# Varying a nanobody against a HicB family antitoxin

The surface covered by the binder in this study combined a helix, neighbouring β-strands and the loops adjoining them. It offered acidic side chains, hydrophobic residues and glycines that left the backbone exposed. It belonged to a type II toxin-antitoxin system HicB family antitoxin from Cytophagales, of which the sequence used may be a single domain.

Target: MKQATYRVLLRKEPEGVYTAIVPSIPGCVTWGETIEEAIAMAREAAEGCLEVYAEKGIPIDDDSETFEYSINLPVAPLTDQAA

Starting nanobody: QVQLQESGGGLVQPGGSLRLSCSASGSTSSIVVMGWYRQALGKQRELVANIFSRGAANYIDSVKGRFTISRDNAKNMVYLQMNSLKPEDTAVYFCNAEALPDDGEPDLGDYWGQGTQVTVSS

Folding the sequences together gives this model.
């Protein structure tokens, strides 16, 4: 059985939930109340998505050739945030 | 191509329940995720809940614990059980499917039903 690697990007939302995105699998966006829950939801969603792509014969590249780097950028302050 | 048809909307008193149904036809084996969106008068369409083929489901916070999405893959049906309905749940509810197009690209398309009205008022 061949293993494939997919990144899961997590974002803590202001409401306190975590959004999880699997960038290399289109449509694979979930969320959970904890990091652990969000990852578990993303895994289940990703498995379902990949089954559909495989049944349709559509290749999806995994993240084995993906490299990550973070950059720091200056940003302008917001001028008006609410009415 | 995926075609979606909603049913089950109606008028209900606060605290009541409704069950929405959505039937999918066409290229249903290409559906990756199905869900329900709603659009209240004067507002943008917003996600309510969605469900992936293996059962992972997401809900917006305002409906969590009151609404349940479920899916029957053999019948190509998705359901939204709506309990403890509130006036702020009043909207047109749309069934949505994200599905792979027939052209072999991994780009998902969005497919929409025509909507079913849910009205919660005393």
């Amino acid at each position: 059985m061949k293993q494939a690697t997919y990144r899961v990007l997590l974002r803590k939302e202001p409401e306190g939930v975590y959004t999880a995105i699997v960038p290399s699998i289109p449509g694979c966006v979930t969320w959970g109340e904890t990091i652990e829950e969000a990852i578990a939801m993303a895994r289940e969603a990703a498995e379902g998505c990949l089954e559909v792509y495989a049944e349709k014969g559509i290749p999806i590249d995994d993240d084995s050739e993906t490299f990550e780097y973070s950059i720091n950028l200056p940003v302008a302050p917001l001028t008006d945030q609410a009415a | 191509q995926v075609q979606l048809q909603e049913s089950g909307g109606g008028l209900v008193q606060p605290g009541g329940s409704l069950r929405l149904s959505c039937s999918a036809s066409g290229s249903t084996s290409s559906i990756v995720v199905m869900g329900w969106y709603r659009q209240a008068l004067g507002k943008q369409r917003e996600l309510v809940a969605n469900i992936f083929s293996r059962g992972a489901a997401n809900y917006i916070d305002s409906v969590k614990g009151r609404f349940t999405i479920s899916r029957d893959n053999a019948k190509n049906m998705v359901y939204l059980q709506m309990n403890s309905l509130k006036p702020e749940d009043t909207a047109v509810y749309f069934c949505n499917a994200e599905a792979l197009p027939d052209d072999g690209e991994p780009d998902l398309g969005d497919y929409w039903g025509q909507g079913t009205q849910v009205t919660v008022s005393s």

All structures and changes in binding described here were computed; none was measured. Residues were numbered sequentially along each chain, without an antibody numbering scheme. In each round, a script made swaps in the binder, and the variant was compared with the reference, the best design up to that point.

## Round 1. N58S and G104D

N58S shortened a polar side chain in CDR2, and G104D added an acid to CDR3. The starting design could not be placed reliably on the target, so neither old residue had known partners. The variant was predicted to bind worse. Its placement was also uncertain, leaving no contacts to explain the loss.

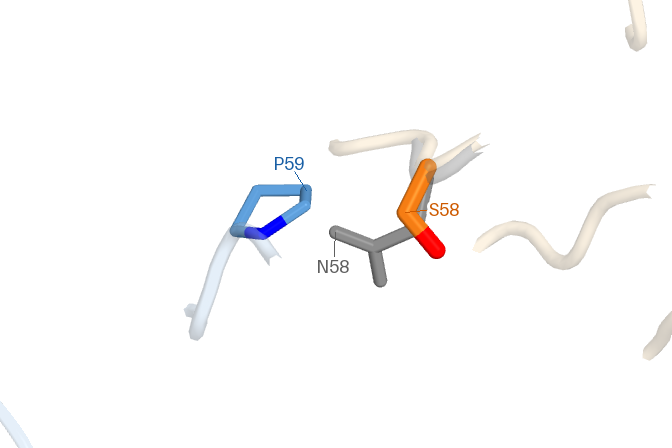
N58S near target P59, with the old binder laid onto the new pose; in close-ups the old side chain is gray, the new one orange and the target's residues blue. Here and below, any dashes link polar atoms that lie close in one sampled model; the text follows the consensus of the predictions, so the two can differ.

## Round 2. S29I and G104D

G104D was next paired with S29I, which put a branched hydrophobic residue into CDR1 at another position of unknown contacts. Computed binding went down, again without a dependable pose. Aspartate may have restricted a loop that glycine had kept flexible, but this swap was not tested alone.

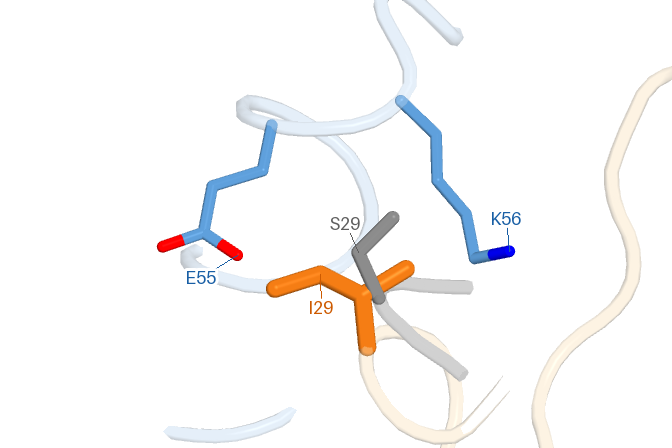
S29I beside target E55 and K56.

## Round 3. Y59F and L108I

Y59F removed a hydroxyl from CDR2, while L108I moved a side-chain branch in CDR3. What the old residues touched was undefined. The pair came out behind in the prediction, and no trustworthy interface emerged to show why.

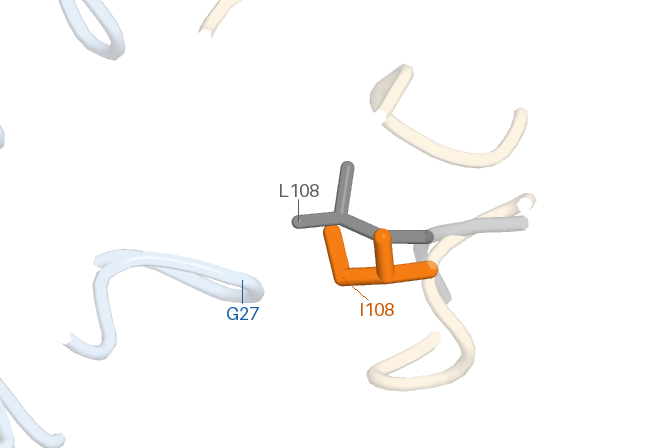
L108I near target G27, with the old binder laid onto the new pose.

## Round 4. F52R, G104D and P106I

F52R exchanged a CDR2 aromatic ring for a positive charge, and G104D and P106I replaced a glycine and a proline in CDR3. None had established partners. This was a poorer predicted binder, still lacking a settled pose. A positive charge was evidently not enough, in this combination, to engage the acidic surface.

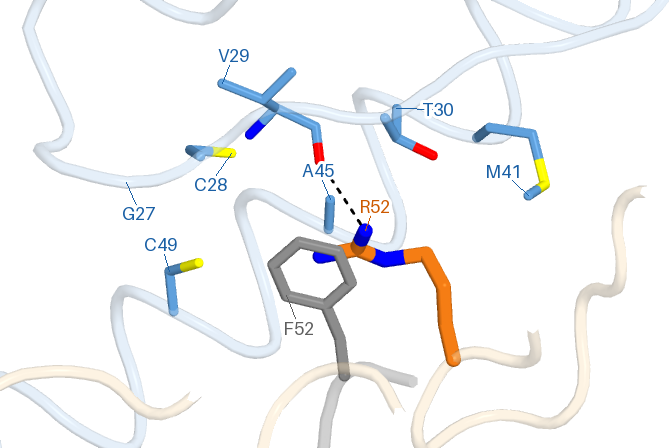
F52R among target residues including C28, T30, M41, A45 and C49.

## Round 5. S30L, A56N and Y59D

S30L made CDR1 more hydrophobic, whereas A56N and Y59D made CDR2 more polar; the original contacts were unknown. The prediction put this variant behind the reference. Its position on the target remained unresolved, so no cause could be assigned.

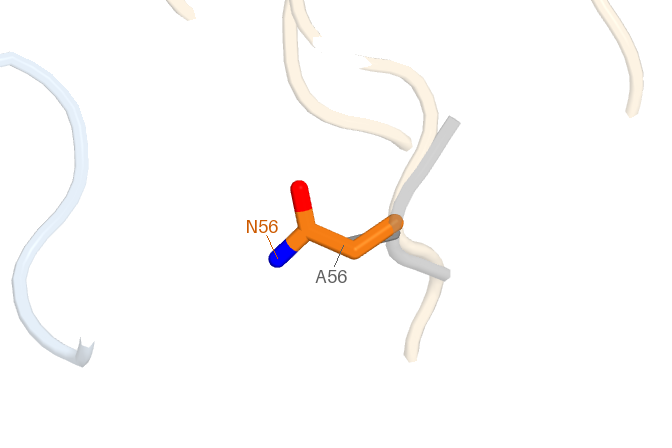
A56N, with the old binder laid onto the new pose and no target residue near enough to draw.

## Round 6. F52V and Y59H

Two CDR2 aromatics with no assigned partners were made smaller by F52V and Y59H. Binding was predicted to be worse. The model again gave no reliable contacts from which to infer a reason.

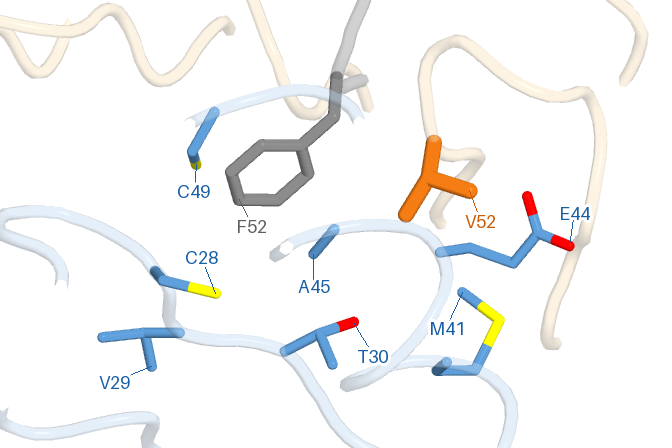
F52V among target residues including C28, T30, M41, A45 and C49.

## Round 7. F52Y, S53L and A56F

F52Y, S53L and A56F all enlarged CDR2 residues whose contacts were undetermined. Computed binding fell, and the pose stayed uncertain. The added bulk may have hindered a close approach. The starting design remained the reference.

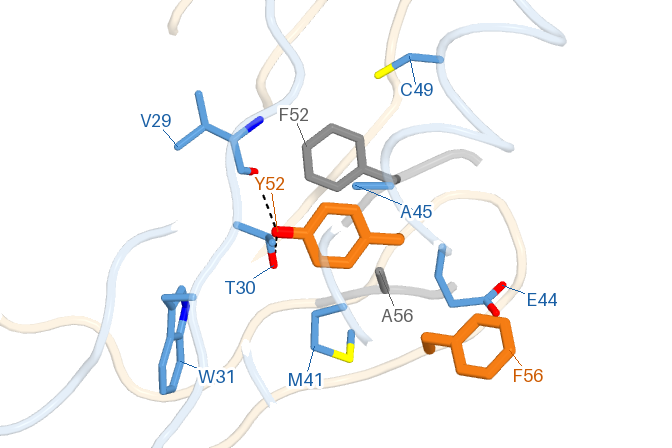
F52Y and A56F near target residues including T30, W31, M41, E44 and A45.

## Round 8. S53P, Y59F and E98Q

S53P constrained the CDR2 backbone, Y59F removed a hydroxyl, and E98Q neutralised an acid in CDR3. The old residues had no known partners. The variant was predicted to bind better and became the reference, carrying all three swaps forward.

A credible pose now appeared. Binder P53 rested against target G48 and V52 on the helix, F59 made a backbone hydrogen bond with target W31, and Q98 grazed target G27. Proline may have steadied the loop, and losing a negative charge plausibly suited an acidic target. No swap could be credited alone, and Y59F had also been part of the poorer predicted binder in round 3.

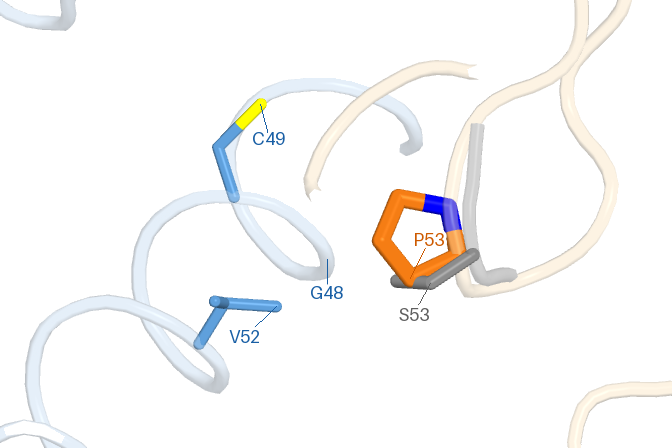
S53P beside target G48, C49 and V52.

## Round 9. R54T and L100H

R54T replaced a CDR2 arginine that lay against target E47, G48 and E51 and formed salt bridges with the glutamates. L100H replaced a CDR3 leucine that touched target Y53, K56 and I58. Computed binding went down, and the pose was no longer reliable. Threonine could not supply the salt bridges, and histidine was probably too polar for a largely hydrophobic contact; either could have contributed.

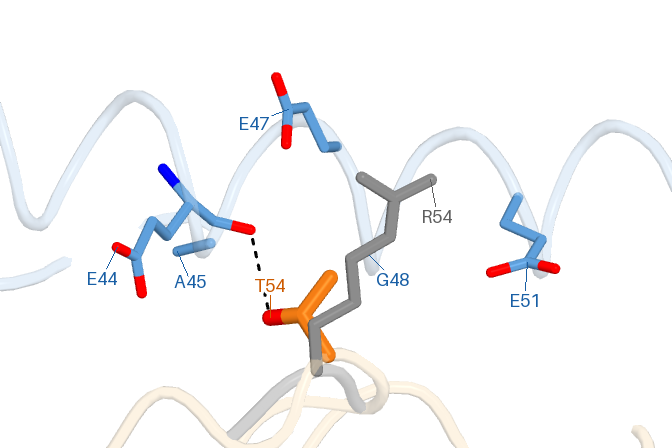
R54T facing target E44, A45, E47, G48 and E51.

## Round 10. F52G and N58S

F52G removed a CDR2 ring that sat against target C28, T30, A45 and C49. N58S shortened an asparagine that touched target T30 and W31 and hydrogen-bonded to the W31 backbone. The result was a far better predicted binder, and both swaps entered the reference.

The pose shifted. Binder G52 only brushed target M41 and E44, while S58 settled against target G32 and E37, hydrogen-bonding to E37 and to the backbone of E33. Binder P53 and R54 left target G48, and A56 left target A45. In exchange, CDR1 moved onto the helix, with V32 meeting target A45 and G48, and V33 meeting target A45.

Removing the ring may have allowed this new seating, although the swaps were not separated. N58S had come out behind in the prediction in round 1, alongside G104D, so any benefit seemed to depend on context.

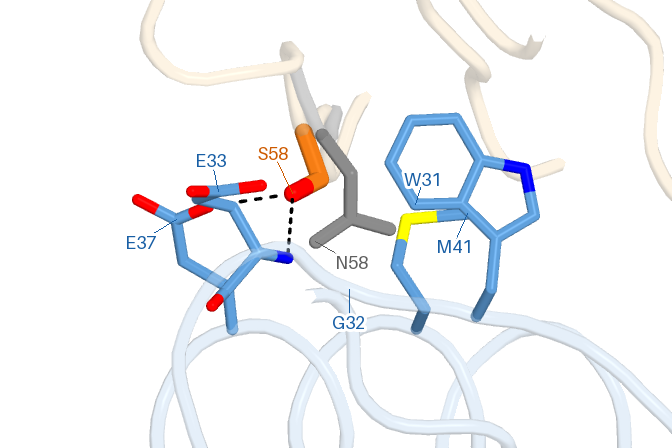
N58S beside target W31, G32, E33, E37 and M41, with the old binder laid onto the new pose.

## Round 11. P53H and R54N

P53H and R54N altered adjacent CDR2 residues that both leaned on target E44. The arginine also made a backbone hydrogen bond with E44 and salt bridges with target E47 and E51. Predicted binding dropped sharply, and no dependable pose remained. Losing the charge pairing was a likely cause, as in round 9, though losing proline's constraint may also have mattered.

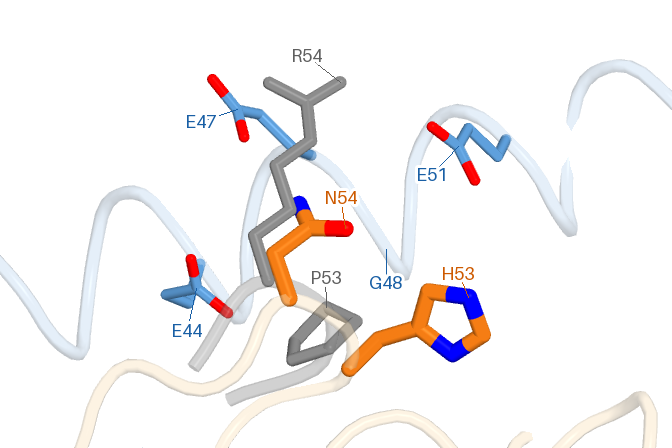
R54N and P53H near target E44, E47, G48 and E51.

## Round 12. G52R, P53A and A57P

In CDR2, G52R and A57P replaced residues in light contact with target M41, the glycine also brushing target E44. P53A replaced the proline resting on E44. The variant came out far behind in the prediction and could not be placed with confidence. Arginine probably lacked room against the helix, while removing one proline and adding another could have reshaped the loop.

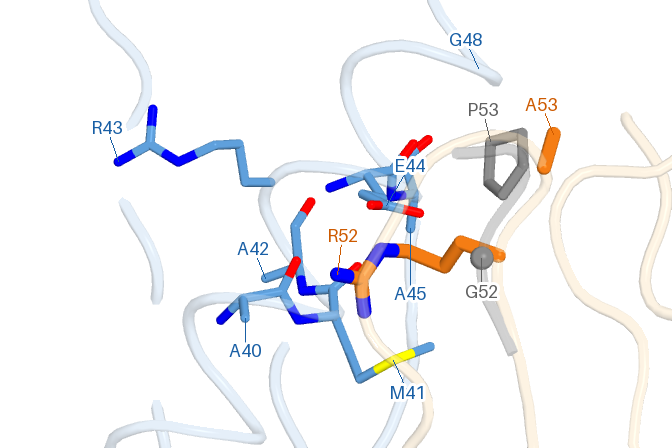
G52R and P53A near target residues including M41, E44 and A45, with the variant laid onto the earlier design's pose.

## Round 13. P53S, S58N and P106I

P53S and S58N restored starting residues where proline had contacted target E44 and serine had hydrogen-bonded to target E33 and E37. P106I changed a CDR3 proline that just reached target P26. The variant was predicted to bind far worse, with an uncertain pose. Asparagine may have been too long for the serine's hydrogen bonds, but two loop constraints had also gone.

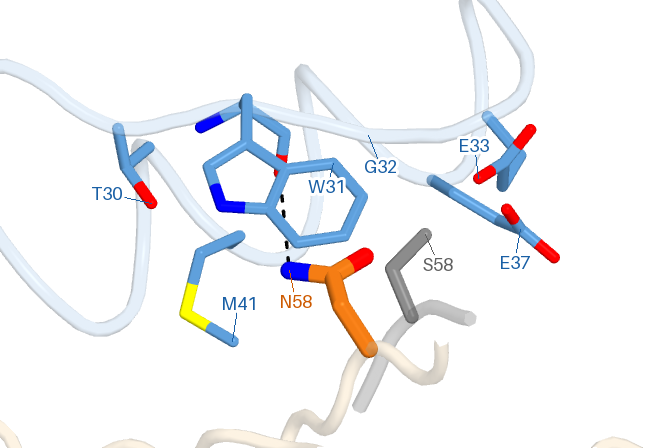
S58N among target T30, W31, G32, E33, E37 and M41.

## Round 14. P53E and A56R

P53E replaced the proline on target E44. A56R enlarged an alanine that nestled against target A40 and E44 and made a backbone hydrogen bond with E44. Computed binding fell steeply, and the pose became unreliable. The new glutamate was probably repelled by the acidic helix, and arginine may have been too bulky despite its complementary charge.

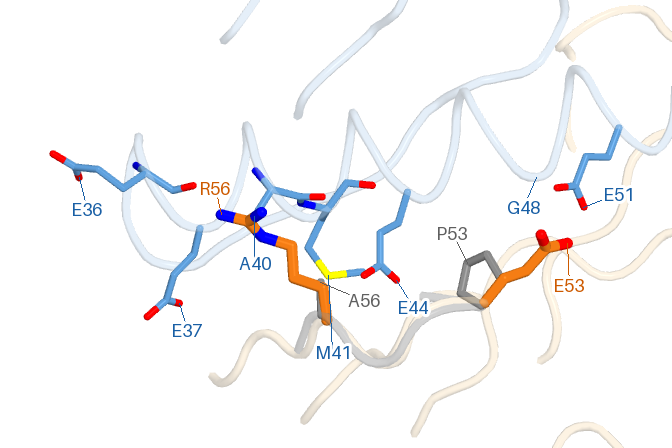
A56R and P53E near target residues including A40, M41, E44 and E51, with the variant laid onto the earlier design's pose.

## Round 15. S58N and P106D

S58N again replaced the serine bonded to target E33 and E37, this time with P106D at the slight contact with target P26. This was a much poorer predicted binder, without a secure pose. Since binder P53 was retained, its removal was not needed for such a loss. The result fitted a preference for serine at 58, but both reversions to asparagine had also removed binder P106.

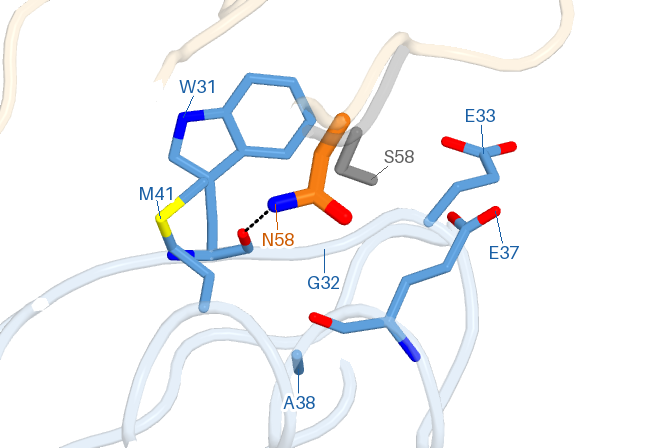
S58N among target W31, G32, E33, E37, A38 and M41.

## Round 16. V32I and L100F

V32I enlarged a CDR1 valine lying on target A45, G48 and C49. L100F put an aromatic ring in place of a CDR3 leucine touching target V52 and Y53. The pair came out ahead in the prediction and was kept.

Binder I32 retained the valine's partners, while F100 kept the leucine's and also reached target C49. Larger hydrophobic side chains probably filled the space over the helix's small residues more completely, though their separate contributions were unknown.

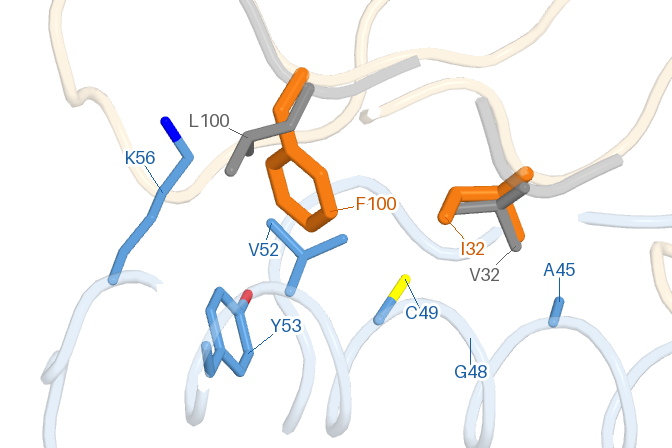
V32I and L100F against target A45, G48, C49, V52, Y53 and K56.

## The final design and what the predictions favored

The round 16 variant was the best overall. It carried V32I, F52G, S53P, N58S, Y59F, E98Q and L100F, had a confidently modelled interface, and was predicted to bind far better than the start.

Final nanobody: QVQLQESGGGLVQPGGSLRLSCSASGSTSSIIVMGWYRQALGKQRELVANIGPRGAASFIDSVKGRFTISRDNAKNMVYLQMNSLKPEDTAVYFCNAQAFPDDGEPDLGDYWGQGTQVTVSS

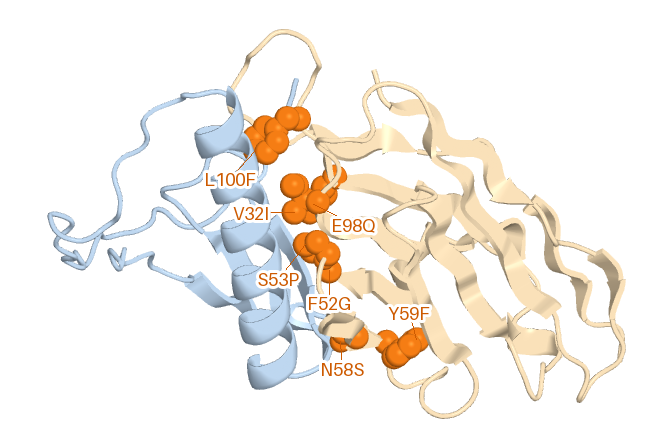
The final complex, with the target pale blue, the binder pale orange and side chains differing from the start as orange spheres.

The predictions favored hydrophobic cover for the target helix, with binder I32, V33 and F100 spanning target M41, A45, G48, C49, V52 and Y53. In CDR2 they favored glycine at 52, proline at 53 and a small residue at 56, with the loop hydrogen-bonded to target E44. Binder R54 supplied a long positive side chain for target E47 and E51, and S58 a short hydrogen-bonding one for target E33 and E37.

Unchanged residues also carried the modelled interface. Binder L47, N50 and I60 met target W31, and K64 formed salt bridges with target E33 and E37, although binder D61 left a like charge near E33. In CDR3, Q98 and L108 hydrogen-bonded to the backbone of target V29 and P26 respectively, and P106 lay against target Y53.

The predictions disfavored variants that added bulk at binder positions 52 or 56, replaced P53 or P106, neutralised R54, lengthened S58 or made position 100 polar. Because every round combined swaps, these remained inferences. Overall, they favored a compact CDR2 close to the helix, positive charges within reach of its glutamates, and hydrophobic side chains over its nonpolar face.